Scientist: How does a small protein grip a site made largely of β-strands, where backbone groups need hydrogen-bond partners and oily side chains lie among polar ones? That is the problem posed by this antibiotic acetyltransferase from Nibribacter ruber.

The target sequence is: MAGEDPDIFSKGDIVIGNDVWIGAHSIVLSGVTIGNGAIIGANSVVTKDLPPYSIAVGTPAKVIKYRFEPEIIEKLQQIQWWNWDKDKFNKNRQLFQGKLTTDKLDTLV

The starting minibinder is: SSEYSVVLRDPDTNDELRITFRNDNGPRVLVIDSDGPITISNAGGTLDVEWKDHTYRVTFDDDGKPTVERID

The predicted pose of the binder on its target:
Amino acid sequence: MAGEDPDIFSKGDIVIGNDVWIGAHSIVLSGVTIGNGAIIGANSVVTKDLPPYSIAVGTPAKVIKYRFEPEIIEKLQQIQWWNWDKDKFNKNRQLFQGKLTTDKLDTLV
Amino acid sequence: SSEYSVVLRDPDTNDELRITFRNDNGPRVLVIDSDGPITISNAGGTLDVEWKDHTYRVTFDDDGKPTVERID
């Protein structure tokens, strides 16, 4: 895969996606991939990969729920908003304000 | 082989964000010790960290030593 590096900490072997929320006092072990949009609760120790848009808590962290319904998660992965330039992000900024719905995802410009 | 940290301080609240990369004896870890939540995005081998209304770019060298720069 030219131009893509799945290990952003080449010595640490930890891969963190985009828009990852991390609560206070949390630890991520090497060898872990954290999917886009995942939320890690405070005081958590992440020992295994987290799926995109999952919410995980604890020591060790366990996925307790997902931020969105599967249909919405699939659409977010398809649009790959993390690759948008500034103009596209600004035009669609409402996507990230308030509740995320399929209606907002169907009206992107 | 060692532990590297960057420390950010919010001048209004004196809250701290400490990001530690530890690569000593045993599994390497990324420790994020913050007052309040942060948002991290991958920016092609760097991390863009949002904390307390500011954006910081954390860059790691070949040994995993971080440096940080405010970018907003």

Colleague: All the structures and binding effects here are model predictions, so experiments might show something different. The binder starts with its third strand paired along target His25 to Ser30 and its fourth along target Gly17 to Ile22. Each mutant is compared with the parent, the best design so far, and every mutation is in the binder.

Scientist: What happens with lysine in place of Leu30 and threonine in place of Asp35?

Colleague: That mutant ranks lower, so the parent stays. Leu30 pairs its backbone with target Val28, while Asp35 only grazes target His25. The mutant cannot be placed reliably, so its contacts are unknown. A charge may sit badly in the oily surroundings of position 30, but the mutations are not separated.

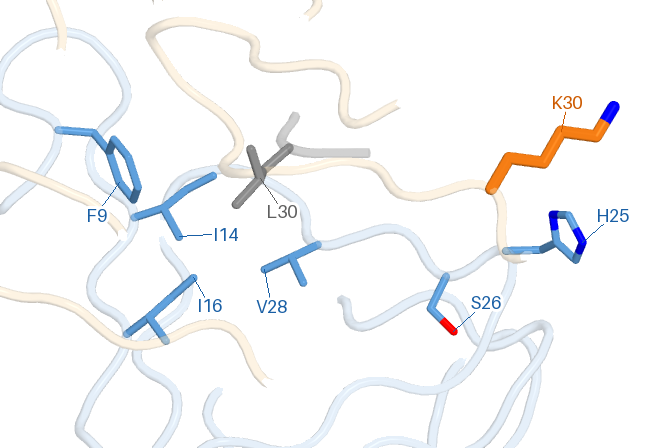
Lysine in place of Leu30, overlaid on the parent's pose near target Ile14, Ile16 and Val28, with the old side chain gray, the new one orange and target residues blue. Dashes in these pictures mark polar contacts in a single prediction; a bond that most other predictions lack is treated as absent in the text.

Scientist: And leucine in place of Ile32, with valine in place of Ile40?

Colleague: The pair ranks higher and becomes the parent. Val40 keeps isoleucine's contacts, resting against target Ile16 and Ile22 and pairing with the backbone of target Asp19 and Val20. Leu32 retains the backbone bond to target Ser26 but gives up the one to His25 and the packing against Ile22. These contacts do not explain the gain.

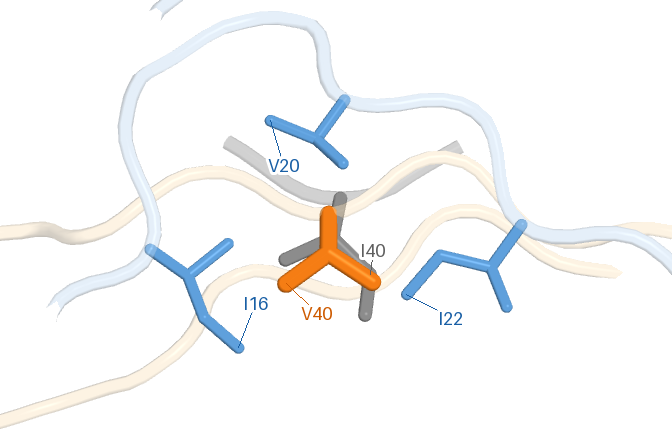
Valine in place of Ile40, with target Ile16, Val20 and Ile22.

Scientist: What about asparagine in place of both Leu30 and Asp63?

Colleague: That is predicted to be highly damaging and is dropped. In this parent, Leu30 lies against target Phe9 and Ile14, whereas Asp63 has no lasting contact. The mutant's position is uncertain, but I suspect that a polar amide replaces leucine poorly on that hydrophobic patch.

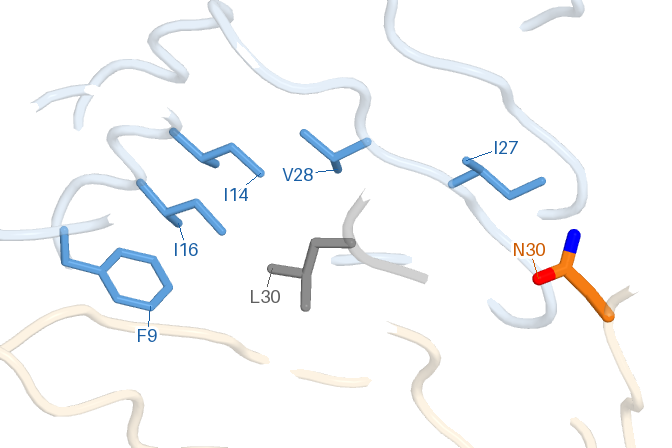
Asparagine in place of Leu30, overlaid on the parent's pose near target Phe9, Ile14 and Val28.

Scientist: How does leucine in place of Ser34 fare, with asparagine in place of Ser41?

Colleague: It comes out behind in the prediction. Ser34 skims target Gly23 to His25, and Ser41 contacts target Asn18 and hydrogen-bonds to the backbone of target Asp19. With no dependable binding arrangement for the mutant, neither mutation can be singled out. Both serines stay.

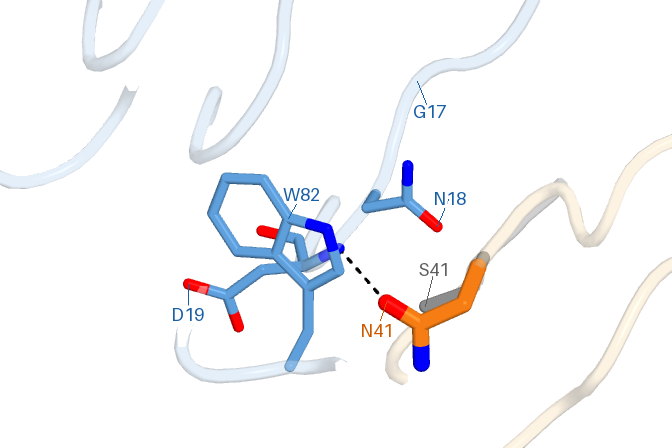
Asparagine in place of Ser41, with target Asn18, Asp19 and Trp82.

Scientist: Suppose the only mutation is tyrosine in place of Ser41.

Colleague: Predicted affinity rises, and this is the new parent. Serine's hydrogen bond goes, but the ring lies against target Asn18 and Asp19 and reaches target Trp82 on a helix. Nearby, binder Asn42 trades a backbone bond to target Gly17 for one to Asn18, and binder Val40 loses its packing with target Ile22. The added aromatic contact probably outweighs the losses.

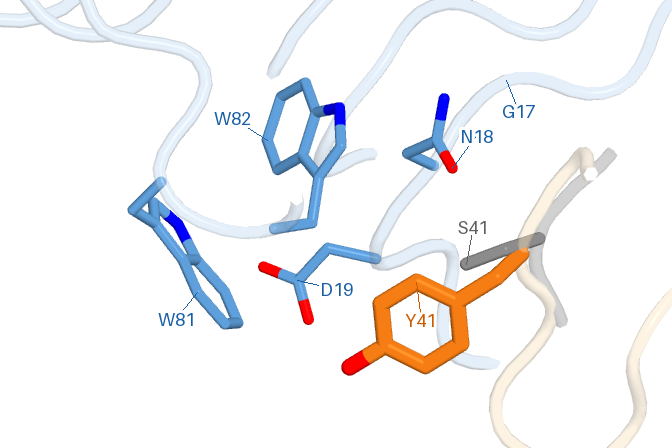
Tyrosine in place of Ser41, with target Asn18, Asp19, Trp81 and Trp82.

Scientist: What of valine in place of Ile38 and alanine in place of Gly45?

Colleague: The mutant ranks far lower and is discarded. Val38 still pairs its backbone with target Ile22, but the shorter side chain no longer packs there. Ala45 loses glycine's faint contact with target Phe9. Lost hydrophobic contact could be the cause, as could a loop that needs glycine's flexibility.

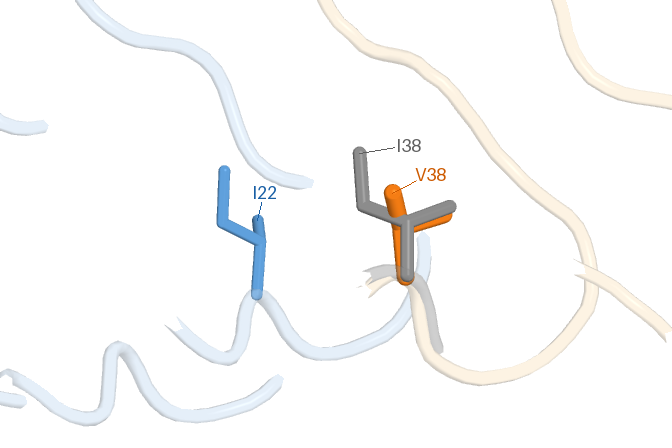
Valine in place of Ile38, with target Ile22.

Scientist: And serine in place of Arg28, together with isoleucine in place of Val40?

Colleague: Predicted affinity falls sharply, so the parent stands. Arg28 forms a salt bridge with target Asp13 and a backbone bond to target Ser30, while serine only brushes the surface. The binder shifts, and its Asp33 loses a hydrogen bond to target His25. Since Ile40 keeps valine's contacts and adds target Ile22, position 28 is the likelier cause.

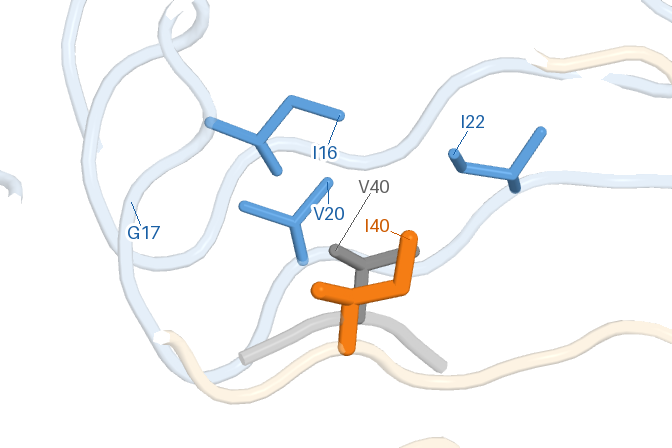
Isoleucine in place of Val40, with target Ile16, Val20 and Ile22.

Scientist: What does aspartate in place of Pro27 do, with phenylalanine in place of Leu32?

Colleague: That is predicted to be beneficial, and both are carried forward. Neither residue at 27 holds a steady contact. Leu32 only skims the target in this parent, whereas Phe32 settles against target Ile22 and Val28, plausibly filling the hydrophobic space better. The gain comes despite binder Arg28 losing its salt bridge and binder Ile38 its packing with target Ile22.

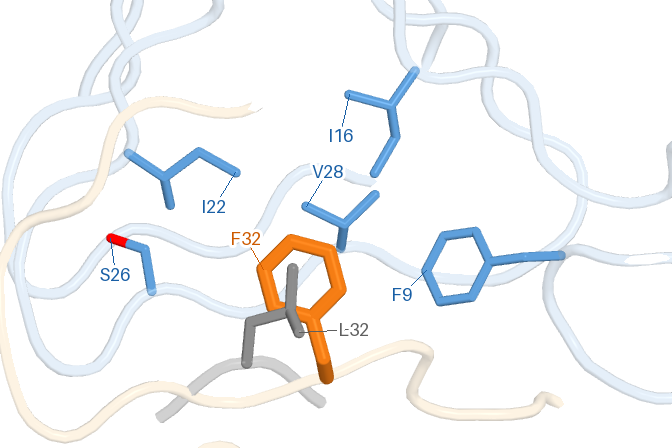
Phenylalanine in place of Leu32, with target Ile16, Ile22, Ser26 and Val28.

Scientist: How about leucine in place of Phe21 and serine in place of Asp33?

Colleague: This one ranks lower and is not kept. Phe21, on the second strand, meets target Phe9, and Asp33 rests against target Ile27. Both contacts disappear, with Ser33 just grazing target His25. The binder moves, regaining the Arg28 salt bridge and rearranging its backbone bonds, which apparently does not compensate.

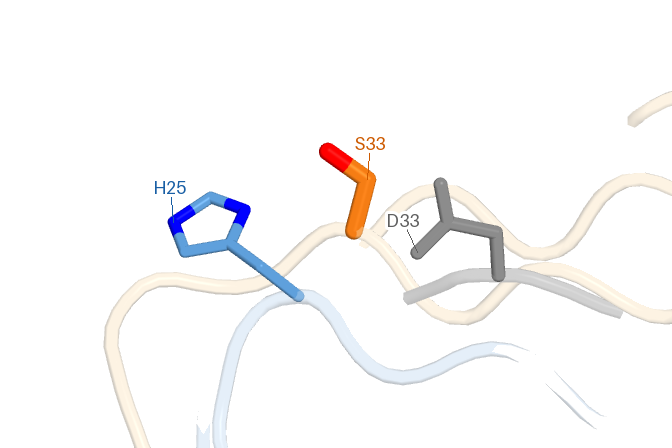
Serine in place of Asp33 near target His25, with the parent overlaid on the new pose.

Scientist: What if we restore isoleucine in place of both Phe32 and Val40, and serine in place of Tyr41?

Colleague: The mutant comes out far behind in the prediction, so those reversions are dropped. Ile32 contacts target Ile22 but not Val28, and Ser41 cannot reach target Trp81 and Trp82, both of which tyrosine touches in this parent. Position 40 keeps its contacts. The binder shifts, and its Asn42 loses hydrogen bonds to target Ile16 and Asn18. Removing the aromatic rings is the likeliest cost.

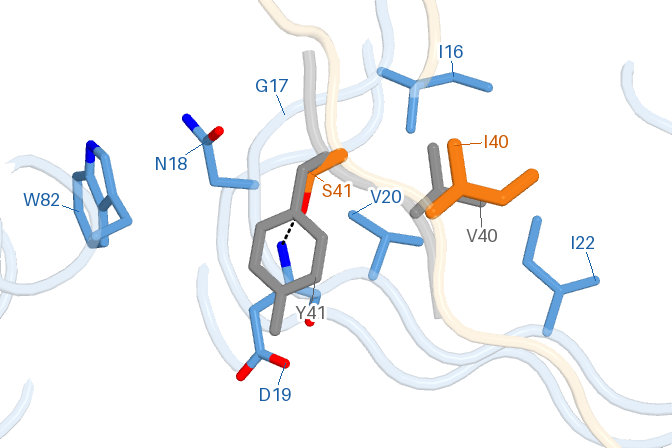
Isoleucine in place of Val40 and serine in place of Tyr41, with target Ile16, Asp19, Ile22 and Trp82.

Scientist: And asparagine in place of Gly36, with valine in place of Tyr41?

Colleague: That is predicted to be strongly deleterious, leaving the parent unchanged. Val41 merely brushes target Asn18, missing Asp19 and the tryptophans, and the binder shifts. Position 36, in a loop, touches the target only lightly either way. Hydrophobicity without reach seems insufficient at 41, though losing the glycine may also matter.

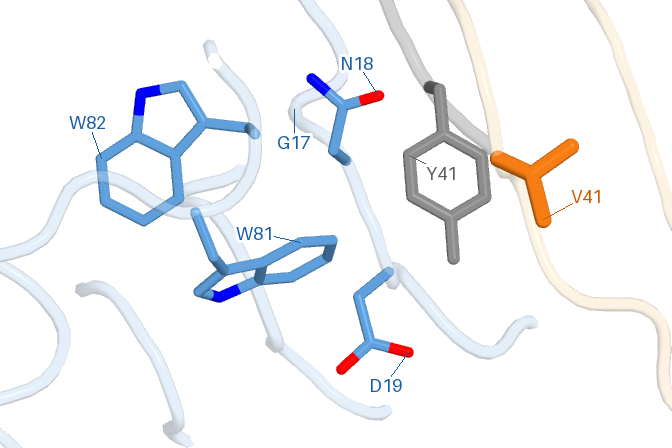
Valine in place of Tyr41, with target Asn18, Asp19, Trp81 and Trp82.

Scientist: What is the result of tyrosine in place of Asp35 and asparagine in place of Asp61?

Colleague: It ranks lower and is set aside. Tyr35 loses aspartate's light contact with target Ala24 and His25, and position 61 has no steady contact before or after. Binder Phe32 comes away from target Val28, while binder Ile38 regains target Ile22. These mixed changes offer no clear explanation.

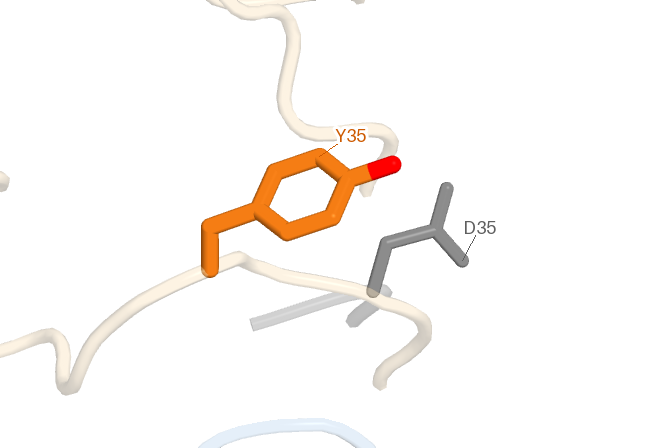
Tyrosine in place of Asp35, with the parent overlaid on the new pose and no target residue near enough to draw.

Scientist: How does proline in place of Arg28 do, with glycine in place of Tyr41?

Colleague: Predicted affinity falls steeply, and neither is kept. Pro28 actually makes more contact than this parent's arginine, lying against target Gly12 and Ser30 and bonding to the latter's backbone. But Gly41 has no side chain to offer the target's tryptophans, and the shifted binder loses contacts with target Phe9 and Trp21. I infer that the missing tyrosine matters most.

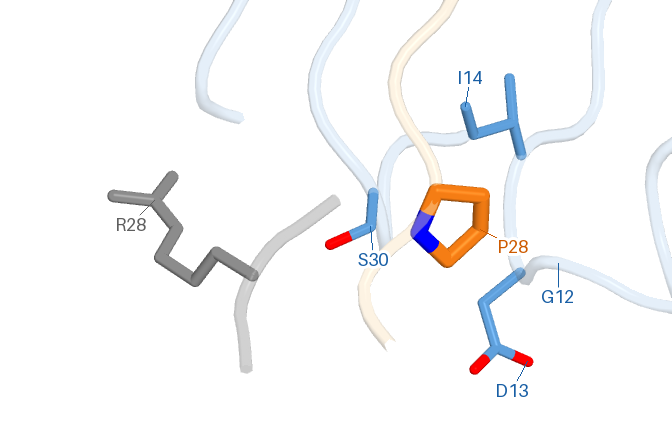
Proline in place of Arg28 near target Gly12, Asp13, Ile14 and Ser30, with the parent overlaid on the new pose.

Scientist: What about glutamine in place of Arg28, tryptophan in place of Leu30 and valine in place of Thr39?

Colleague: Together they are predicted to be advantageous and make the new parent. Where arginine hardly engages, Gln28 lies against target Asp13 and Ile14 and hydrogen-bonds to the backbones of Ile14 and Ser30. Position 30 exchanges target Leu29 for Ile14 and Ile16, a hydrophobic surface suited to an indole, and pairs with target Val28. Val39 adds target Trp21 to threonine's contact with Asp19. The binder shifts, losing its packing with target Phe9, and the credit cannot be divided.

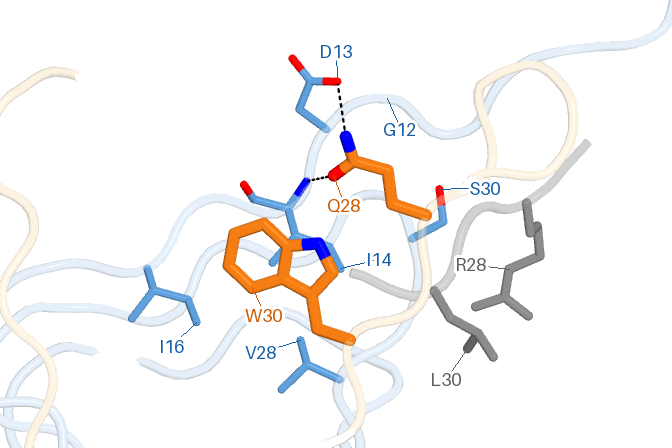
Glutamine in place of Arg28 and tryptophan in place of Leu30 near target Asp13, Ile14, Ile16 and Ser30, with the parent overlaid on the new pose.

Scientist: And proline in place of Asp35, with tyrosine in place of Leu47?

Colleague: The mutant comes out ahead in the prediction and takes over as parent. Pro35 grazes target Ala24 and His25 just as aspartate does. Leu47, on the fifth strand, has no steady contact in the previous parent, but Tyr47 rests against target Ile16 and hydrogen-bonds to its backbone. Binder Phe32 now meets that residue too. A ring tipped with a hydroxyl plausibly suits this spot, although proline may contribute.

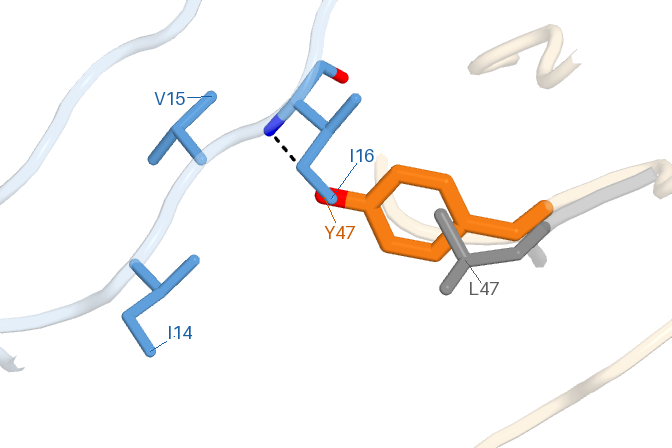
Tyrosine in place of Leu47, with target Ile14, Val15 and Ile16.

Scientist: What does leucine in place of Asp27 do alone?

Colleague: It is predicted to be neutral, so aspartate stays. Both side chains only skim the target around Lys11 and Ser30, probably too loosely for their chemistry to matter much.

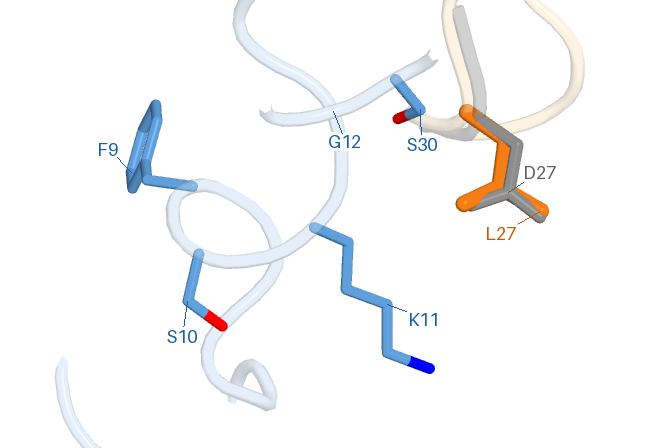
Leucine in place of Asp27, with target Phe9, Ser10, Lys11 and Ser30.

Scientist: And isoleucine in place of Val40, by itself?

Colleague: That is predicted to be tolerated, ranking about level with the parent, which keeps valine. Either residue contacts target Ile16 and Ile22 and makes the same backbone bonds. This suggests that the partner mutations drive the earlier results involving position 40, although those parents differ.

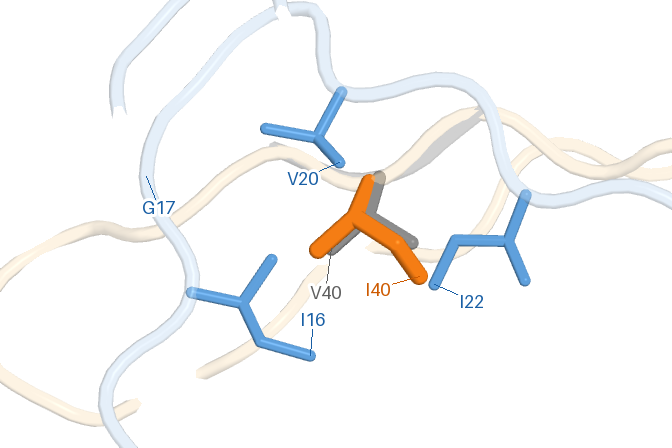
Isoleucine in place of Val40, with target Ile16, Gly17, Val20 and Ile22.

Scientist: What about alanine in place of both Val39 and Asn42?

Colleague: Predicted affinity falls, and the parent is retained. Ala39 keeps target Trp21 but loses Asp19. Ala42 keeps the backbone bond to target Asn18 but lacks asparagine's hydrogen bond to target Ile16 and its contact with Gly17. Binder Tyr41 gains a hydrogen bond to target Asp19, seemingly too little to make up for these losses.

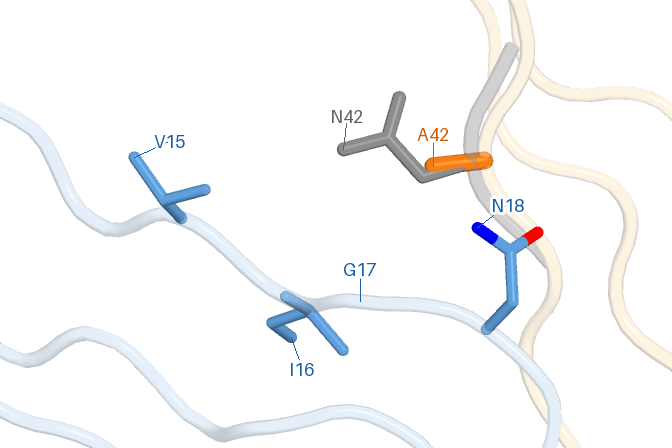
Alanine in place of Asn42, with target Ile16, Gly17 and Asn18.

Scientist: Which design is best overall?

Colleague: The parent that gains Pro35 and Tyr47, while also carrying Asp27, Gln28, Trp30, Phe32, Val39, Val40 and Tyr41. It ranks far higher than the start, and its interface is confidently predicted.

Its sequence is: SSEYSVVLRDPDTNDELRITFRNDNGDQVWVFDSPGPIVVYNAGGTYDVEWKDHTYRVTFDDDGKPTVERID

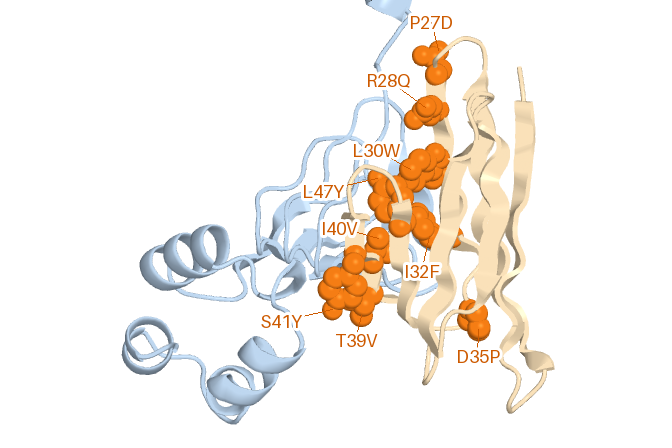
The final complex, with the target pale blue, the binder pale orange and side chains that differ from the start as orange spheres.

Scientist: So what does this target want from a binder?

Colleague: The predictions favor paired strands, with backbone bonds from binder positions 28, 30, 32, 38, 40 and 42, and aromatic side chains covering the hydrophobic surface. Trp30 and Phe32 span target Ile14, Ile16, Ile22 and Val28, while Tyr41, the best isolated gain, reaches target Trp81 and Trp82. Branched hydrophobic residues suit 38 to 40, with valine or isoleucine serving at 40. Gln28, Asn42 and Tyr47 supply polar groups for the target's backbone, and position 27 appears permissive.

The predictions argue against lysine or asparagine at 30, small residues at 41, serine at 28, and shortening the side chains at 38, 39 and 42. Those cautions come mostly from combined mutations, so each is an inference.